The target is the pyridoxamine 5'-phosphate oxidase N-terminal domain-containing protein from Microbacterium.

Target sequence: MTIDASDRAAVAHFVRVCGSGVVATVGRDGAPQVAHIALTATDEGVLVFDAASDSREARSIRERPHVAVAVTGADTSVQLEGRARITRDEERWRLGEACSERFPGSRALDAGFEIIAVDVHGVRIHDASEHPPRVIDAAWT

Starting minibinder sequence: PPTPEEVVSRAFEAGDDPEEILAVLRRALMTLIAEGEYSGAQADEAMELAAERLLEEYGFDVKESRR

Modelled complex:
């Protein structure tokens, strides 16, 4: 499947199909941190995942919201960069519904968990289904 | 609209185990928010009440790590 990096709905669809990815956060002193996390996306390209309120990911995001996300399928790797935010109130519940639709056993809305949204500003797609492989970049403003 | 305590009590009556109780509760709260009867804060209050009761009645710690 060839994905147009500037097509937010197509990229979001790829993320939803994969259902997980590696989320990179910025720790103390700028140290990189990664975790493999179940994630989904809205049709507008906002990435959505959950983390325990006291997790390393949630703590890092509260202090330093820049994140990168890698989502890998069979022949395609999608790298997204953006800013994470911990959602509250009605947005939290709306995004929690999206989590429950994608992951029927999701505990994202349970007490002690944060639902985190990533506002993406840049996407890179590495498409190895062709020879030579292609790399496509897009800015999302 | 029902109080958070009433919504929680209904979920405990409807579900047979902690995971089912939480699933019923989440669905009920999503509906109440969509209908404009609950704020997110009221729904969060209900989830906290359920977490406390699940720990007391089932020994189920909702806040366990998901990794």
């Amino acid at each position: 499947m060839t994905i147009d990096a500037s097509d937010r709905a197509a990229v979001a669809h790829f993320v939803r199909v994969c259902g997980s990815g590696v989320v990179a956060t910025v720790g103390r002193d700028g140290a990189p941190q990664v975790a493999h996390i179940a994630l989904t996306a809205t049709d507008e390209g906002v990435l959505v995942f959950d983390a325990a309120s006291d997790s390393r990911e949630a703590r890092s995001i509260r202090e330093r919201p820049h994140v990168a996300v890698a989502v890998t399928g069979a022949d395609t790797s999608v790298q997204l960069e953006g800013r994470a935010r911990i959602t509250r109130d009605e947005e939290r519940w709306r995004l929690g519904e999206a989590c429950s639709e994608r992951f029927p056993g999701s505990r994202a809305l349970d007490a002690g968990f944060e639902i985190i949204a990533v506002d993406v500003h840049g996407v890179r797609i590495h498409d190895a289904s062709e020879h030579p492989p292609r790399v496509i970049d897009a800015a999302w403003t | 609209p029902p109080t958070p305590e009433e919504v929680v009590s209904r979920a405990f009556e409807a579900g047979d185990d902690p995971e089912e109780i939480l699933a019923v509760l989440r669905r009920a709260l999503m509906t109440l928010i969509a209908e404009g009867e609950y704020s997110g804060a009221q729904a969060d209050e209900a989830m906290e009440l359920a977490a406390e009761r699940l720990l007391e009645e089932y020994g189920f710690d909702v806040k366990e790590s998901r990794r």

All structures and binding effects described here are computed predictions; none has been measured.

## Trial 1: Ala43Ile

Binder Ala43, in helix 3, rests against target Trp93. The model says Ala43Ile greatly weakens the interface. No reliable bound structure emerges, suggesting that a branched side chain does not fit so close to the tryptophan ring. The starting design remains the parent, the best so far.

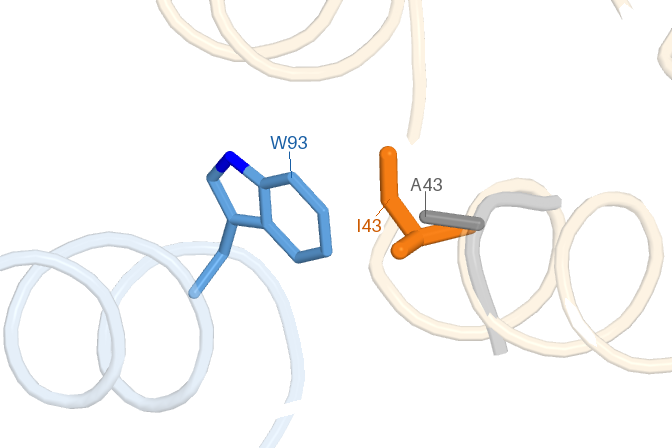
Ala43Ile beside target Trp93, with the old side chain gray, the new one orange and the target blue. Here and below, any dashes link polar atoms that lie close in one sampled model; only those that persist from model to model count as bonds in the text.

## Trial 2: Gly40Ser

Binder Gly40, in helix 3, hydrogen-bonds through its backbone to target Glu90. With Gly40Ser, predicted binding improves. Serine lies against target Asp89 and Glu90, and binder Met30 now reaches target Ser100. A small side chain probably fills space that glycine leaves empty. This becomes the parent.

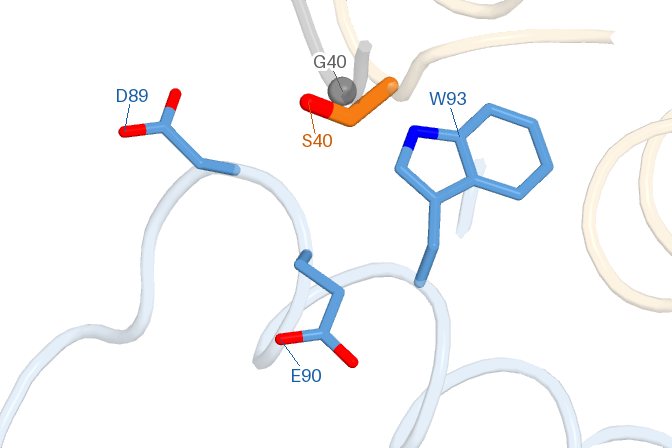
Gly40Ser with target Asp89, Glu90 and Trp93.

## Trial 3: Arg26Phe + Leu29Glu + Asp44Ala + Glu48Asp

In binder helix 2, Arg26 forms a salt bridge with target Asp110 and contacts Ser106 and Leu109, while Leu29 meets target Trp93. In helix 3, Asp44 bonds to target Arg92 and Trp93, and Glu48 grazes target Ala111.

The variant's estimated affinity is far below the parent's, and the model cannot place it reliably. Lost salt bridges and a new charge against the ring are plausible causes, but cannot be separated here.

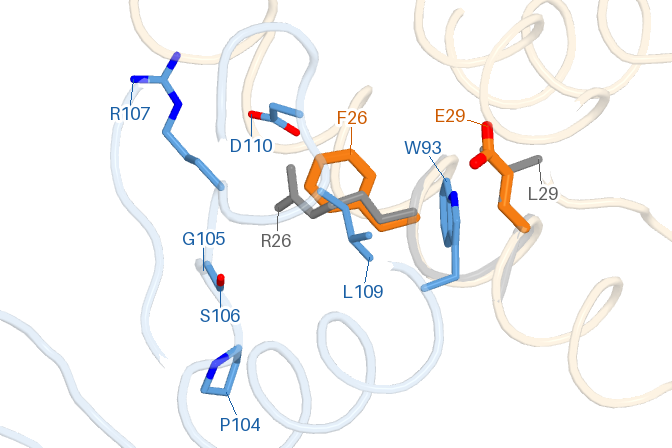
Arg26Phe + Leu29Glu overlaid on the parent's pose, near target Trp93, Ser106, Leu109 and Asp110.

## Trial 4: Leu29Met + Met30Trp

Both binder residues touch target Trp93, and Met30 also meets target Glu97, Ser100 and Leu109. Predicted affinity falls sharply relative to the parent. The binding arrangement becomes uncertain, perhaps because a rigid tryptophan overfills the space that flexible methionine occupies, though Leu29Met may contribute.

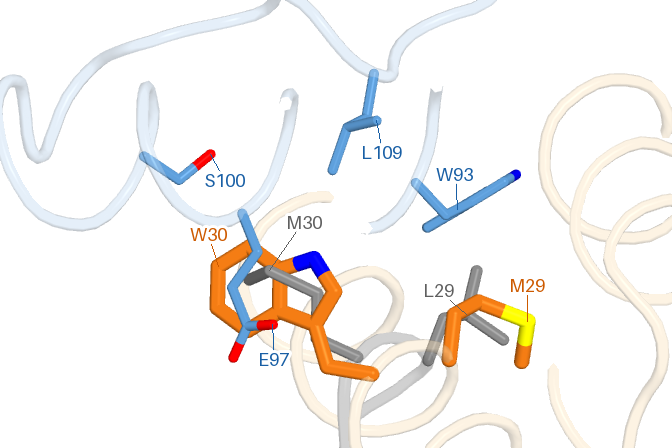
Leu29Met + Met30Trp with target Trp93, Glu97, Ser100 and Leu109.

## Trial 5: Ser40His

Binder Ser40 sits against target Asp89 and Glu90. Ser40His is predicted to disfavor complex formation. Histidine keeps these neighbors and adds target Trp93, but binder Met30 loses target Ser100 and Leu109. The bulkier residue may gain local contact at the expense of packing nearby.

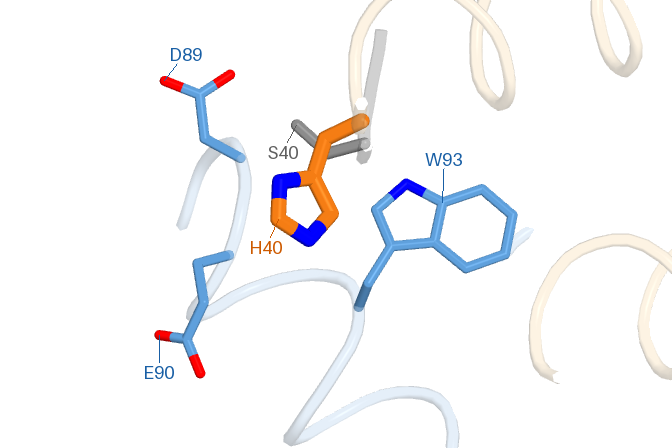
Ser40His with target Asp89, Glu90 and Trp93.

## Trial 6: Met30Leu + Ser65Arg

Binder Met30 lies among target Trp93, Glu97, Ser100 and Leu109; Ser65, in the binder's tail, brushes target Phe113. The model says the pair strengthens the interface.

Leu30 keeps those partners except Ser100. Arg65 leans on Phe113, despite the nearby positive charge of target Arg107. Either leucine's lower flexibility or the added tail packing could explain the gain. Both replacements enter the parent.

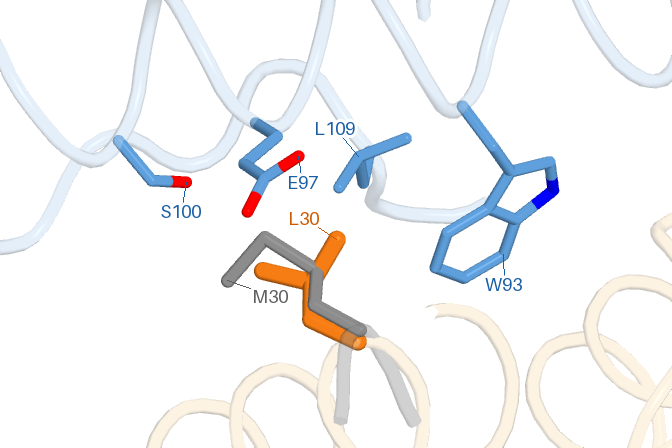
Met30Leu with target Trp93, Glu97, Ser100 and Leu109.

## Trial 7: Leu22Lys + Leu29Tyr + Glu48Phe + Arg65Met

Binder Leu22 and Glu48 skim target Asp110 and Ala111, respectively, while binder Leu29 and Arg65 rest on target Trp93 and Phe113. With these replacements, predicted binding weakens greatly. No dependable complex is found, so crowding of Trp93 by the tyrosine is only one possible explanation.

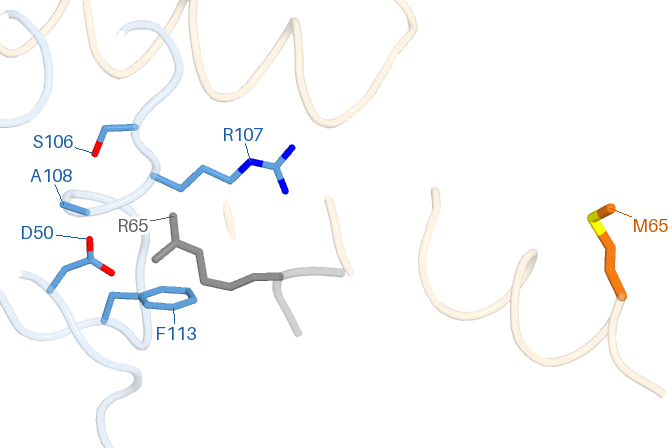
Arg65Met overlaid on the parent's pose, near target Asp50, Arg107 and Phe113.

## Trial 8: Val62Leu

Val62, in the binder's tail, contacts target Asp110 and Ala111. The Val62Leu variant's estimated affinity is much lower than the parent's.

Leucine retains only Ala111, and binder Lys63 loses target Gly112, although binder Arg66 gains a salt bridge to target Asp54. The longer side chain seems to shift the tail out of its close fit.

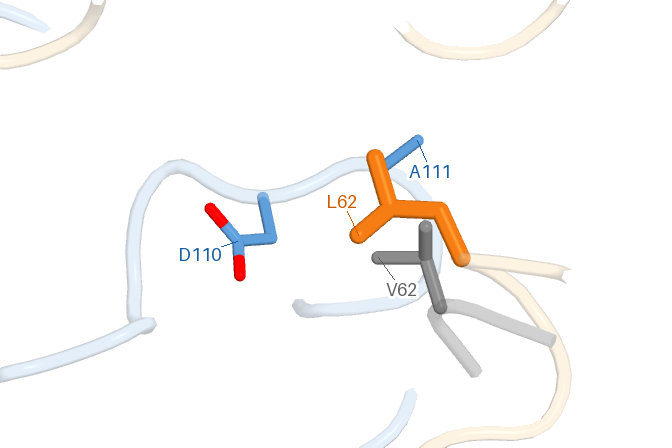
Val62Leu with target Asp110 and Ala111.

## Trial 9: Arg26Leu + Ala43Glu

Binder Arg26 bonds to target Asp110 and the Ser106 backbone; binder Ala43 touches target Trp93. Computed affinity drops steeply from the parent's, leaving no trustworthy bound arrangement. Leucine cannot make arginine's polar bonds, and glutamate brings bulk and charge to Trp93, so either could be responsible.

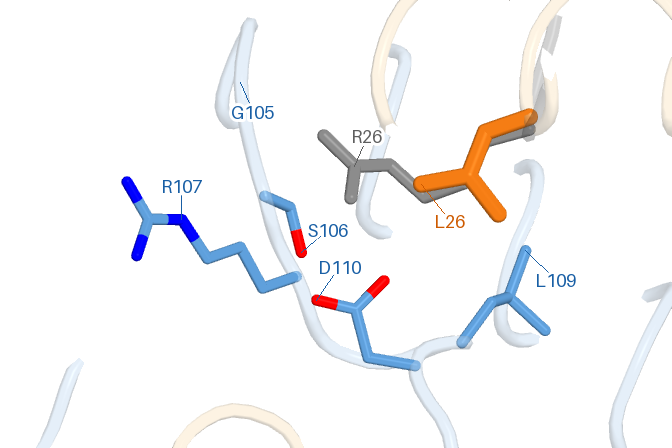
Arg26Leu overlaid on the parent's pose, near target Ser106, Leu109 and Asp110.

## Trial 10: Pro4Ile + Val24Ala + Ser40Pro + Leu55Glu

Of these binder residues, only Ser40 steadily touches the target, at Asp89, Glu90 and, in this parent, Trp93. The combination is predicted to favor complex formation.

Pro40 sits against Asp89 and Glu90, and binder Arg66 gains a backbone hydrogen bond with target Arg107. Proline may stiffen the beginning of helix 3, but the other replacements, still away from the target, could help through the fold. All four enter the parent.

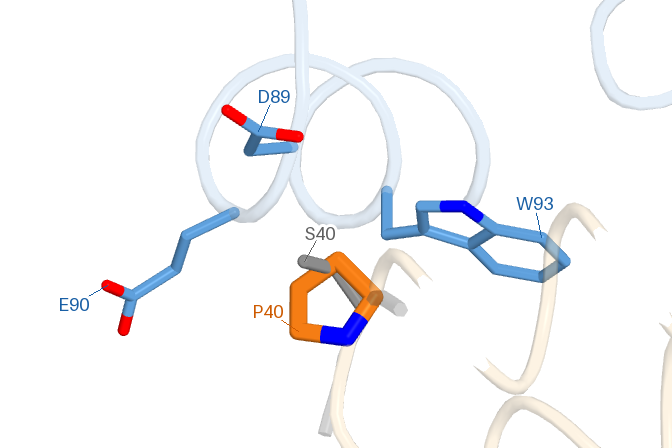
Ser40Pro with target Asp89, Glu90 and Trp93.

## Trial 11: Leu30Arg + Pro40Tyr

Binder Leu30 contacts target Trp93, Glu97 and Leu109; binder Pro40 contacts target Asp89 and Glu90. The model says these replacements severely weaken the interface.

Arg30 forms a salt bridge with Glu97 but loses Leu109, while Tyr40 adds Trp93. The charge pair may not repay lost hydrophobic packing, and tyrosine, like histidine, may be too large at position 40.

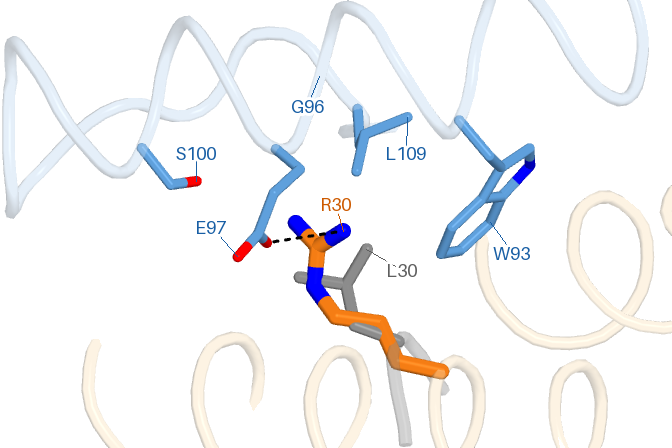
Leu30Arg with target Trp93, Glu97, Ser100 and Leu109.

## Trial 12: Ile33Leu + Ala43Ser + Glu48Gln + Val62Pro

Binder Ile33 and Ala43 touch target Trp93, Glu48 grazes target Ala111, and Val62 meets target Asp110. With these replacements, predicted binding weakens.

Leu33, Ser43 and Gln48 preserve their contacts, but Pro62 makes only glancing ones and binder Lys63 loses target Gly112. This points toward the tail, although no replacement is isolated.

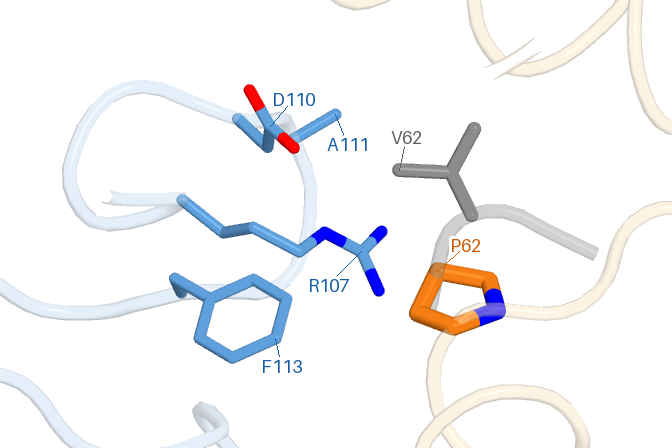
Val62Pro with target Arg107, Asp110, Ala111 and Phe113.

## Trial 13: Asp44Glu + Met47Trp

Binder Asp44 pairs with target Arg92 and hydrogen-bonds to Trp93; binder Met47, a helical turn away, lies on target Trp93 and Asp110. Estimated affinity is far below the parent's, and no clear binding mode survives. Both side chains grow, which may hold helix 3 away from the target.

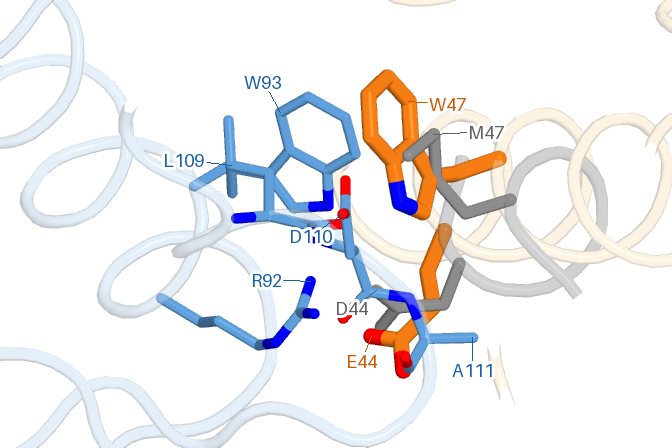
Asp44Glu + Met47Trp with target Arg92, Trp93 and Asp110.

## Trial 14: Asp44Gln + Lys63Phe

Binder Asp44 bonds to target Arg92 and Trp93 but lies near the like-charged target Asp89. Binder Lys63 touches target Ala111 and Gly112. Predicted affinity decreases relative to the parent.

Gln44 keeps only a hydrogen bond to Arg92, and Phe63 only Gly112. Relief from repulsion apparently fails to offset the combined losses.

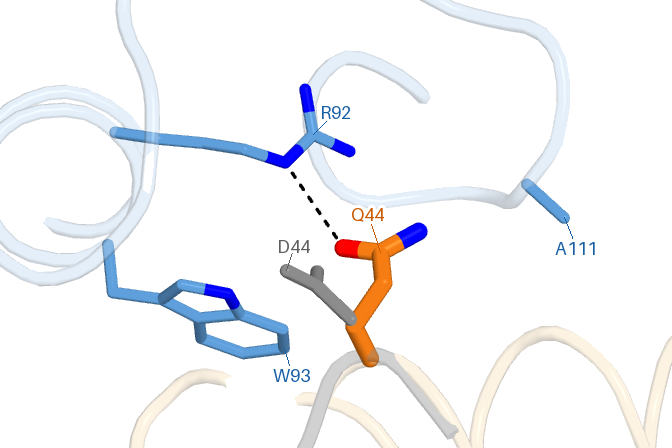
Asp44Gln with target Arg92, Trp93 and Ala111.

## Trial 15: Leu22Tyr + Leu29Lys

Binder Leu22 scarcely reaches target Asp110, whereas Leu29 rests on target Trp93. The pair is predicted to strongly disfavor complex formation. The model settles on no convincing complex. Burying lysine's charge is a plausible cost, though the tyrosine may also matter.

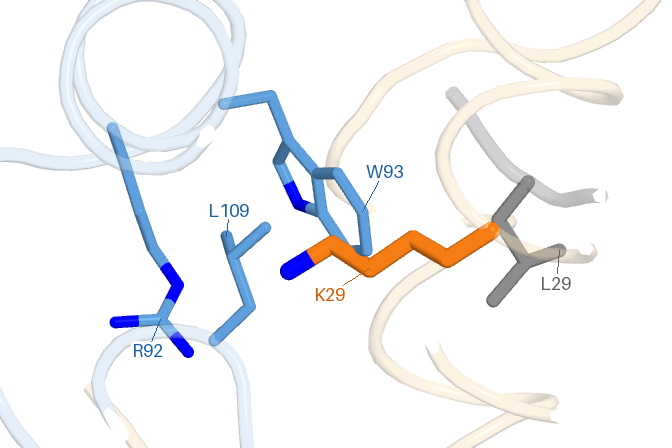
Leu29Lys overlaid on the parent's pose, near target Arg92, Trp93 and Leu109.

## Trial 16: Tyr38Phe + Pro40Gly + Glu55Pro + Lys63Arg

Binder Tyr38 and Glu55 have no lasting target contacts; Pro40 meets target Asp89 and Glu90, and Lys63 meets target Ala111 and Gly112. The model says this set greatly weakens the interface.

Gly40 offers only a backbone hydrogen bond to Glu90, and Arg63 loses steady contact. Reduced packing may combine with proline's tendency to break a helix, here at position 55.

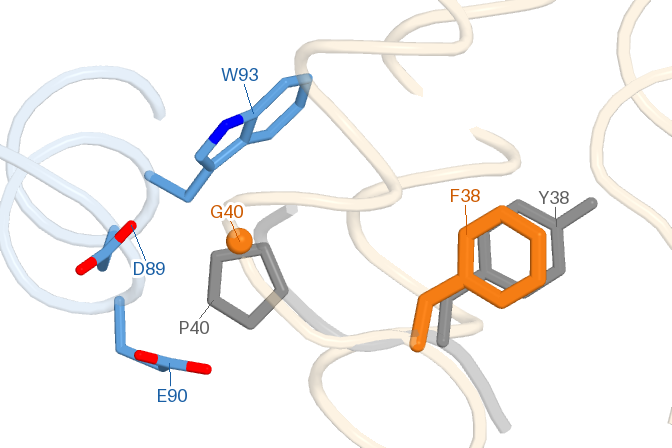
Tyr38Phe + Pro40Gly with target Asp89, Glu90 and Trp93.

## Trial 17: Ala34Lys

Binder Ala34, in helix 2, has no consistent target partner. With Ala34Lys, predicted binding weakens. Lysine forms a salt bridge with target Glu97 and binder Arg26 gains target Leu109, while binder Arg66 loses its hydrogen bond to target Arg107. These contacts do not clearly explain the result.

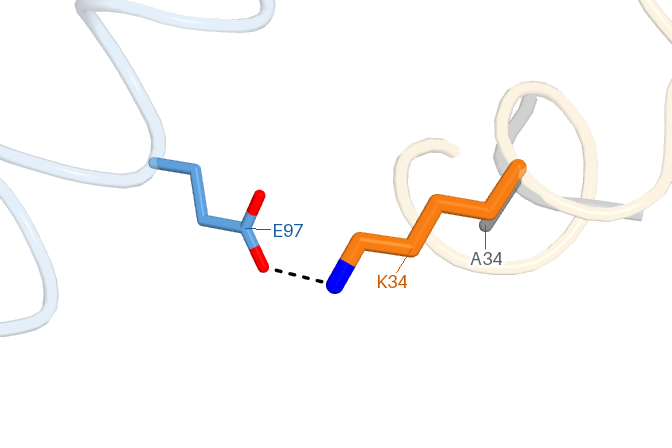
Ala34Lys with target Glu97.

## What this target wants

The best design comes from trial 10 and is predicted to bind far better than the start. It carries Pro4Ile + Val24Ala + Met30Leu + Gly40Pro + Leu55Glu + Ser65Arg.

Final sequence: PPTIEEVVSRAFEAGDDPEEILAALRRALLTLIAEGEYSPAQADEAMELAAERLEEEYGFDVKERRR

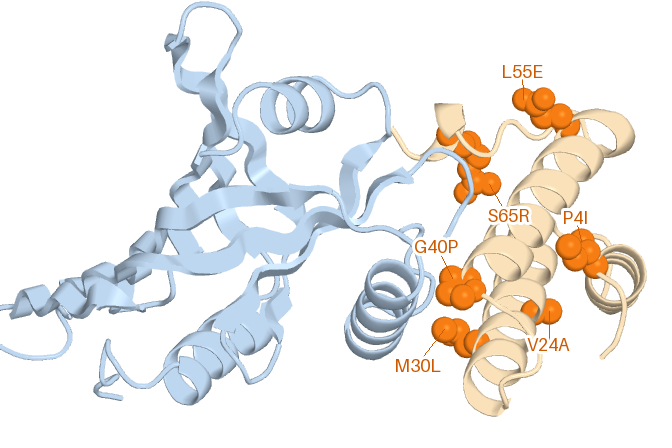
The final complex, with the target pale blue, the binder pale orange and side chains that differ from the start as orange spheres.

The predictions favor a snug hydrophobic cradle around target Trp93, built from binder Leu29, Leu30, Ile33, Met47 and a small Ala43. Charged residues flank it: binder Arg26 pairs with target Asp110, and binder Asp44 with target Arg92. At binder position 40, the favored designs present compact serine or proline to target Asp89 and Glu90. In the tail, they keep Val62 and Lys63 against the target loop from Asp110 to Gly112, and the best adds a bond from binder Arg66 to target Arg107.

The predictions argue against added bulk or charge in the cradle, removal of its flanking salt bridges, aromatic rings at position 40 and leucine or proline at 62, although much of this evidence comes from combined replacements. A new salt bridge does not by itself assure better predicted binding, especially when existing packing is lost.